The target is NAD(P)H azoreductase from Bacilli.

Target sequence: MNVLVIGANGKIGKQLVKLLSESGEHTPTAMIRDEKQKPDFEEMGAKTAVADLEDRTEALAAAMDGMDAVVFTAGSGGHTGPDKTLLIDLDGAAKAVEAASQKGISRFLMVSAIGADDRGRWSDQIRPYFVAKHHADNILRESGLDYTIVRPGLLLDEAGTGRISAAEHLEPGGVPREDVARVLFESLRTENTRNRSFDVVSGETPVSDALEKL

Starting binder: MITFVKEKETKSFIVNLWEDDEIKDNEVVNKVEYKNKETGEERSTFFIVLFDEDGKTKVYGSPASEGDGSDDDPTDEELNQLRDVVAEAYE

All structures and effects described here are computed predictions, not measurements, and real binding may differ.

## Variant 1: positions 44 and 46

The binder gets glycine in place of Ser44, which grazes target Gly78 and His79, and isoleucine in place of Phe46, which rests against target Gln125 and Ile126. The predicted outcome, relative to the start, is a large loss. No reliable docked arrangement emerges. Losing the aromatic ring or loosening the strand with glycine could each be responsible.

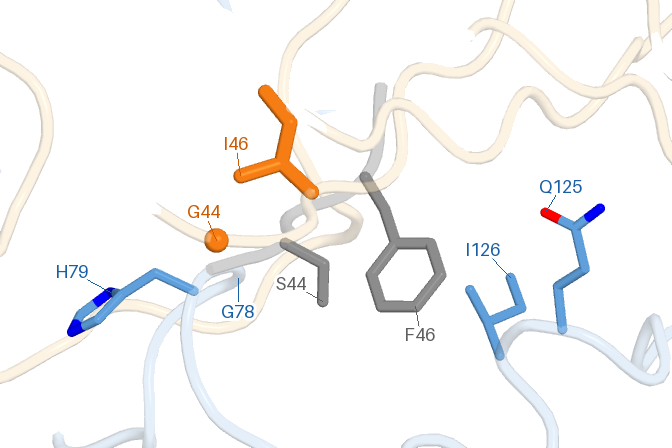
Glycine and isoleucine in place of Ser44 and Phe46, with old side chains gray, new ones orange, and target Gly78, His79, Gln125 and Ile126 blue. Throughout, dashed lines are the polar contacts of just the one model drawn; the text counts only contacts that most of the models share.

## Variant 2: position 61

Tryptophan goes in place of Gly61, a strand residue that brushes target Leu155. Once it is introduced, the modelled interaction strengthens, making this the incumbent. The ring only skims target Lys11 and Arg177, while binder Ser65 gains a backbone hydrogen bond to target Gly78. Replacing a flexible glycine may steady the strand.

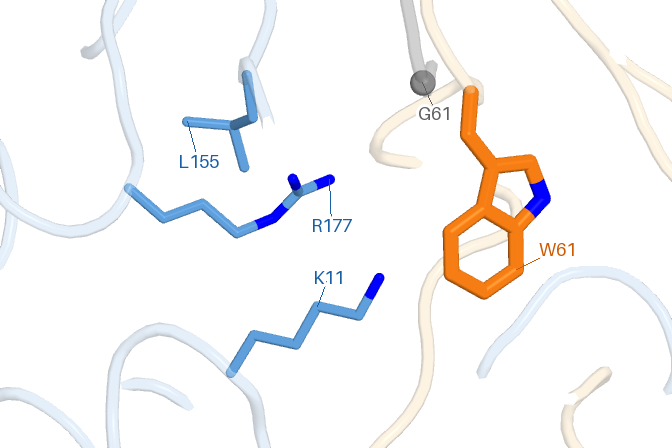
Tryptophan in place of Gly61, with target Lys11, Leu155 and Arg177.

## Variant 3: position 53

Lysine in place of Glu53 reverses the charge of a loop residue with no lasting target contact. This one is dropped, as it is predicted to bind far worse. Lysine finds no steady partner either, and the contacts do not explain so large an effect.

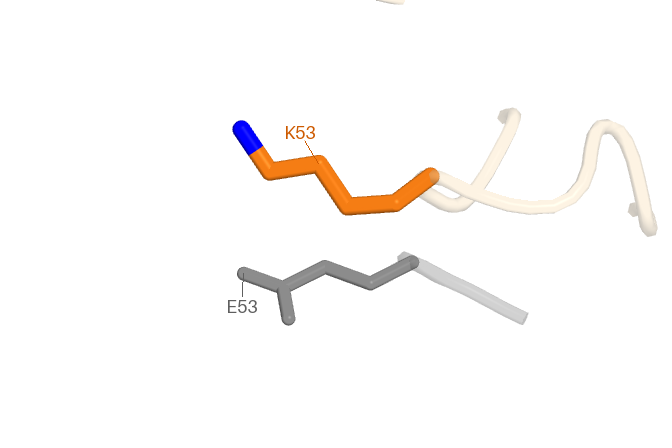
Lysine in place of Glu53, with no target residue near enough to show.

## Variant 4: positions 2 and 64

Serine goes in place of Ile2, which leans on target Gln125, and glutamine in place of Ala64, which meets target Ile126 and Tyr129. Predicted affinity declines steeply from the incumbent. Serine hardly reaches Gln125, and glutamine keeps Tyr129 but loses Ile126. Lost packing at one site or crowding at the other could be the cause.

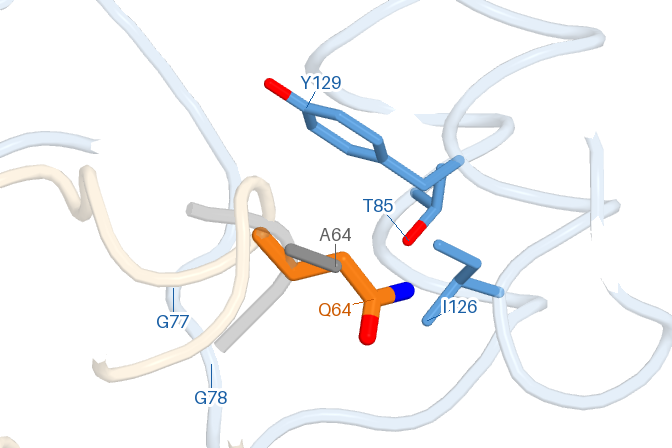
Glutamine in place of Ala64, with target Gly77, Gly78, Ile126 and Tyr129.

## Variant 5: position 60

Glycine in place of Tyr60 removes a ring lying against target Leu154, Leu156 and Gly174. The mutation increases predicted affinity and is carried forward. Glycine makes only glancing contact, but the binder shifts: its Trp61 reaches target His79, and its Pro63 meets target Gly77 and Gly78. The bulky ring may have been obstructing a better fit.

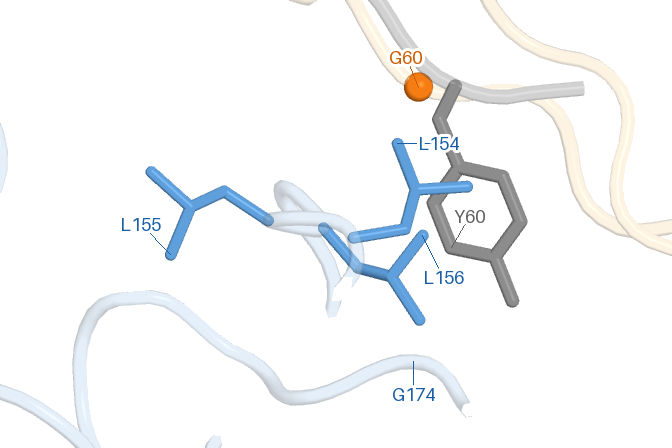
Glycine in place of Tyr60, with target Leu154, Leu155, Leu156 and Gly174.

## Variant 6: positions 2 and 61

Leucine goes in place of Ile2, which contacts target Gln125, and glutamate in place of Trp61, which contacts target His79. This variant shows better predicted binding and becomes the incumbent.

The binder shifts again, with leucine still on Gln125. Glutamate forms a backbone hydrogen bond with target Leu155 and a salt bridge with target Arg177, despite the target's like-charged Asp157 nearby. Binder Pro63 settles onto target Ala113 and Pro152, and binder Leu50 onto target Leu154. The backbone pairing plausibly anchors the strand, though neither mutation is tested alone.

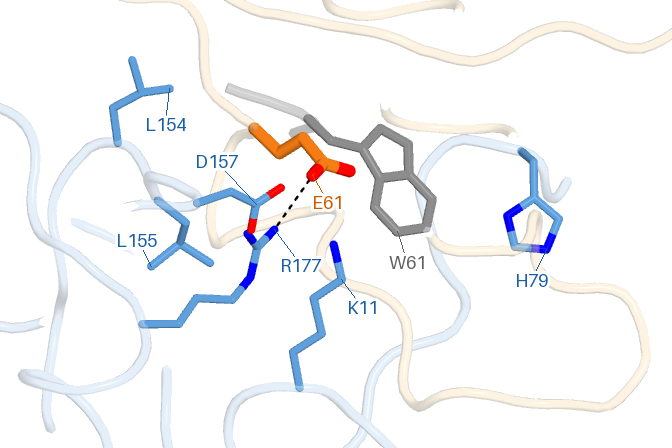
Glutamate in place of Trp61, with target His79, Leu155, Asp157 and Arg177.

## Variant 7: position 74

Next is leucine in place of Pro74, a loop residue resting on target His79. Against the incumbent, the computed outcome is a wash, so proline stays. Leucine makes no persistent contact, and binder Thr45 and Asp73 also let go of His79. That histidine may contribute little, or a new hydrogen bond from binder Glu22 to the backbone of target Asp124 may compensate.

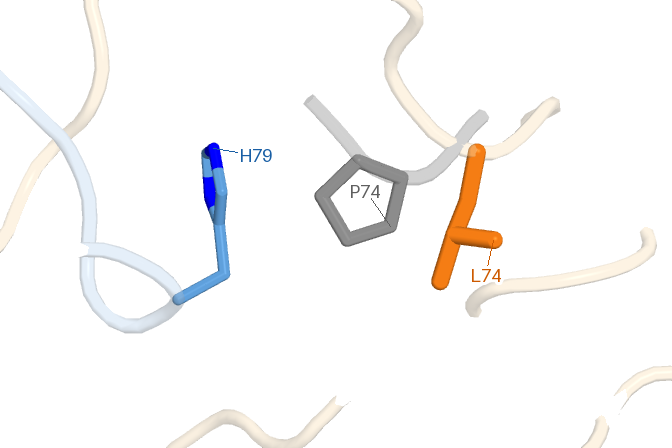
Leucine in place of Pro74, with target His79.

## Variant 8: position 50

Glutamine goes in place of Leu50, which lies against target Leu154 and Gly173. The modelled interaction persists essentially unaltered, and leucine is retained. Glutamine keeps both contacts and adds hydrogen bonds to the target backbone at Gly173 and Gly174. These probably just repay the cost of stripping water from the amide.

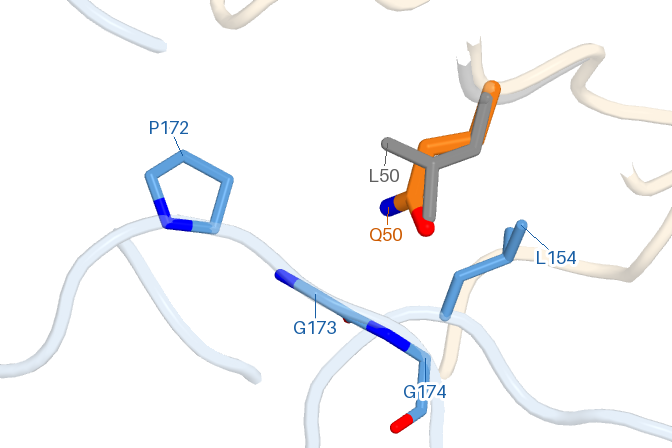
Glutamine in place of Leu50, with target Leu154, Pro172, Gly173 and Gly174.

## Variant 9: position 29

Glutamine in place of Val29 changes a strand residue touching target Gln125. It is set aside, with weaker binding expected. Glutamine hydrogen-bonds to target Ser123 and meets target Ile126, but binder Asp20 loses Gln125, and binder Lys24 loses its packing against target Arg121 and its bond to the backbone of target Trp122. The new contacts seem not to cover the disruption.

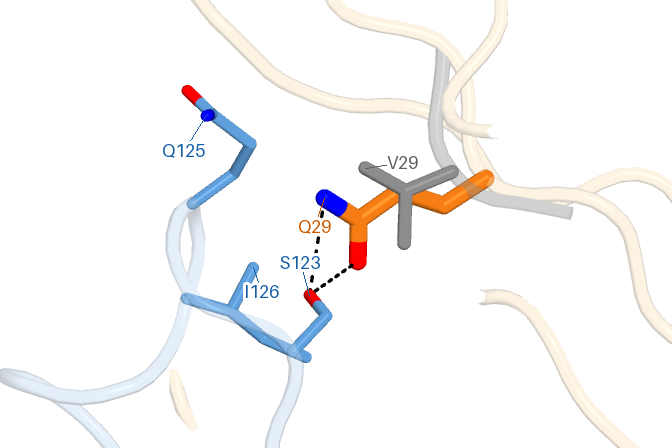
Glutamine in place of Val29, with target Ser123, Gln125 and Ile126.

## Variant 10: positions 50 and 60

Asparagine goes in place of Leu50, which covers target Leu154 and Gly173, and methionine in place of Gly60, which skims target Leu154 through Leu156. Predicted affinity falls below the incumbent's. Asparagine has no stable contact, while methionine lies against Leu154 and Leu156, much as tyrosine does. Lost reach at 50, renewed bulk at 60, or both may be to blame.

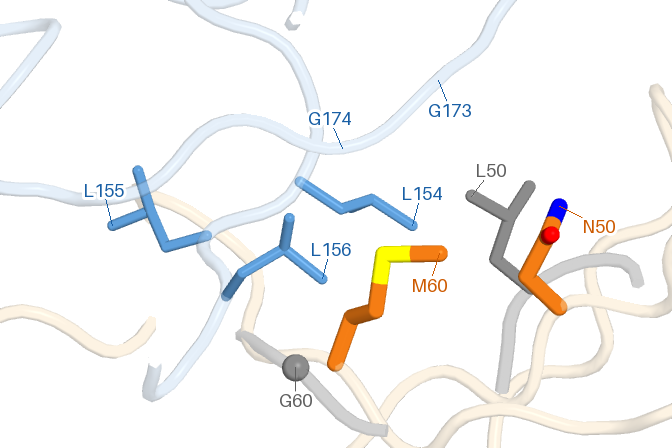
Asparagine and methionine in place of Leu50 and Gly60, with target Leu154, Leu156 and Gly173.

## Variant 11: position 64

Asparagine goes in place of Ala64, whose methyl group sits against target Tyr129 and Phe130. Introducing it decreases predicted affinity. Asparagine keeps Tyr129 and gains backbone hydrogen bonds to target Gly77 and Gly78, but loses Phe130, and binder Pro63 leaves target Pro152 and Gly153. This aromatic patch seems to prefer a small nonpolar group, consistent with the earlier glutamine variant at this position.

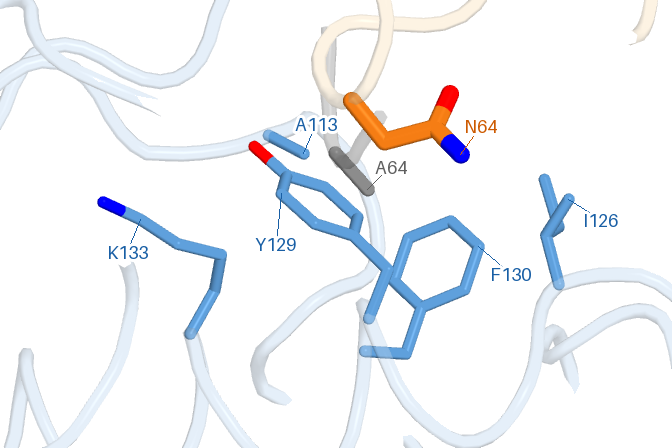
Asparagine in place of Ala64, with target Ala113, Ile126, Tyr129 and Phe130.

## Variant 12: position 66

Aspartate in place of Glu66 shortens a side chain that lies along target Leu155 and Arg177 and forms a salt bridge with the latter. The variant shows about the same predicted binding and is not adopted. Aspartate retains Leu155 and the salt bridge, suggesting that either acid can reach.

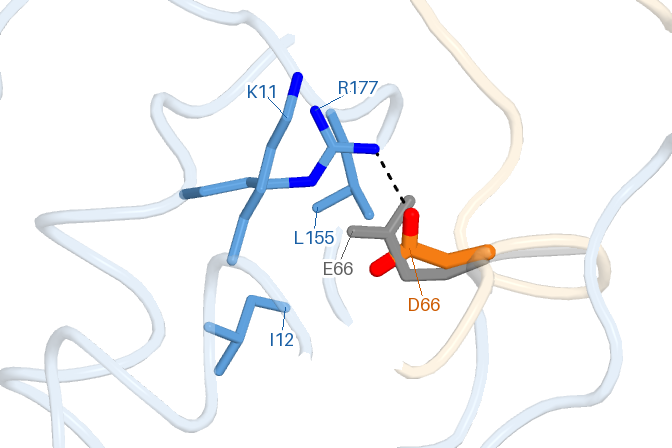
Aspartate in place of Glu66, with target Lys11, Ile12, Leu155 and Arg177.

## Variant 13: position 61

Glutamine goes in place of Glu61, which bonds to target Leu155 and Arg177 near target Asp157. The predicted outcome is a draw, and glutamate stays. Glutamine preserves the backbone pairing and hydrogen-bonds to Arg177. The charge looks dispensable, perhaps because repulsion from Asp157 disappears along with the salt bridge.

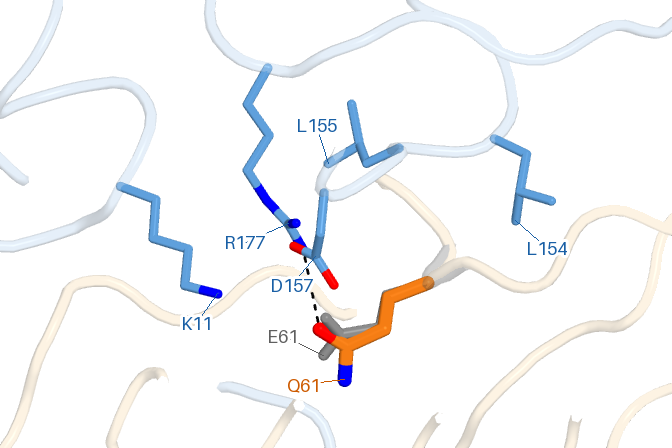
Glutamine in place of Glu61, with target Leu155, Asp157 and Arg177.

## Variant 14: positions 2 and 20

Phenylalanine in place of Leu2 and isoleucine in place of Asp20 alter two residues touching target Gln125. With both introduced, the modelled interaction weakens. Each still meets Gln125, but binder Lys24 loses its hydrogen bonds to the target backbone at Gly120 and Trp122. Added hydrophobic bulk may displace the Lys24 loop, though the two mutations cannot be separated.

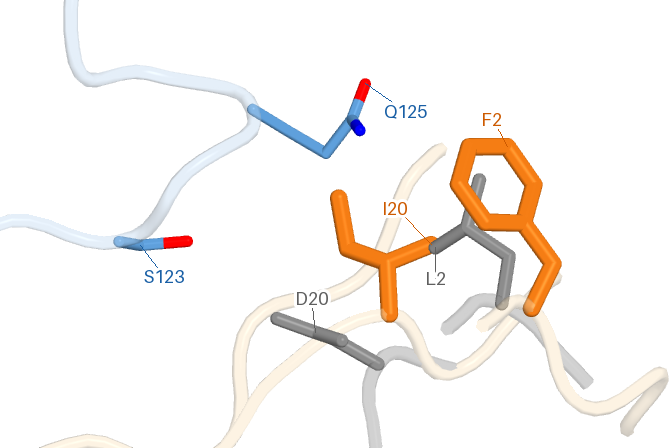
Phenylalanine and isoleucine in place of Leu2 and Asp20, with target Ser123 and Gln125.

## Variant 15: position 69

Glutamine goes in place of Gly69, whose backbone hydrogen-bonds to target Asn9. The prediction is no gain, no loss, so glycine remains. The bond survives, presumably because it needs no particular side chain.

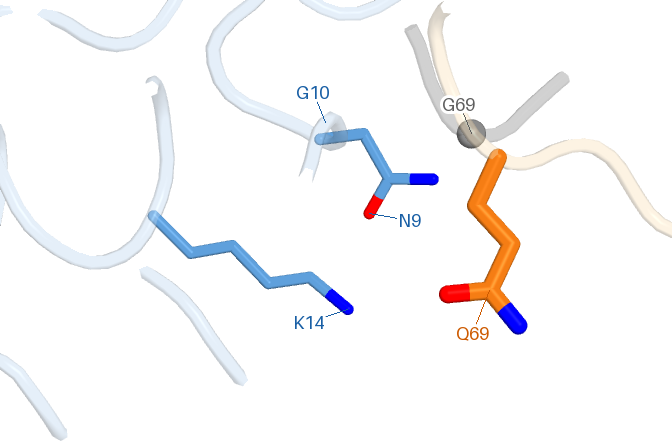
Glutamine in place of Gly69, with target Asn9, Gly10 and Lys14.

## The overall best design

Variant 6, carrying Leu2, Gly60 and Glu61, comes out on top and is predicted to bind far better than the start.

Final binder: MLTFVKEKETKSFIVNLWEDDEIKDNEVVNKVEYKNKETGEERSTFFIVLFDEDGKTKVGESPASEGDGSDDDPTDEELNQLRDVVAEAYE

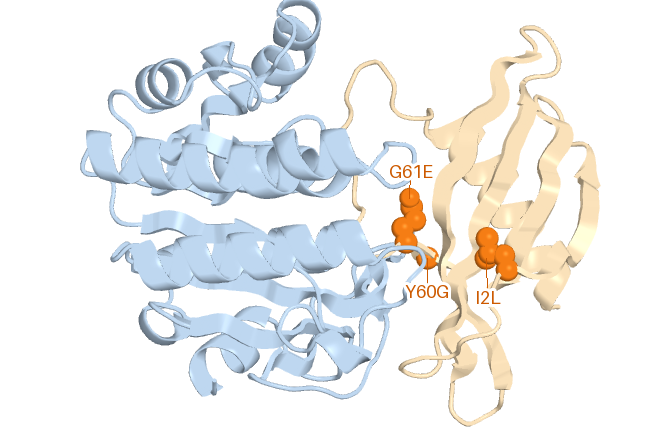
The whole final complex, with the target pale blue, the binder pale orange and side chains that differ from the start as orange spheres.

The predictions favor a binder strand that pairs with the backbone of target Leu155, with glycine at 60 and glutamate or glutamine at 61 facing target Arg177. Either acid at binder position 66 serves that same arginine, and leucine or glutamine at 50 reaches target Leu154. In the binder's loop, Pro63 fits against target Ala113 and Pro152, while a small Ala64 suits target Tyr129 and Phe130.

Around target Gln125, the favored arrangement keeps the binder's aliphatic Leu2 and Val29 and aromatic Phe46, with Lys24 bonding to the neighboring target backbone, although the evidence at 2 and 46 comes only from paired mutations. The predictions argue against bulk at binder position 60, amide side chains at 29 or 64, lysine at 53, and new hydrogen bonds that come at the expense of existing packing.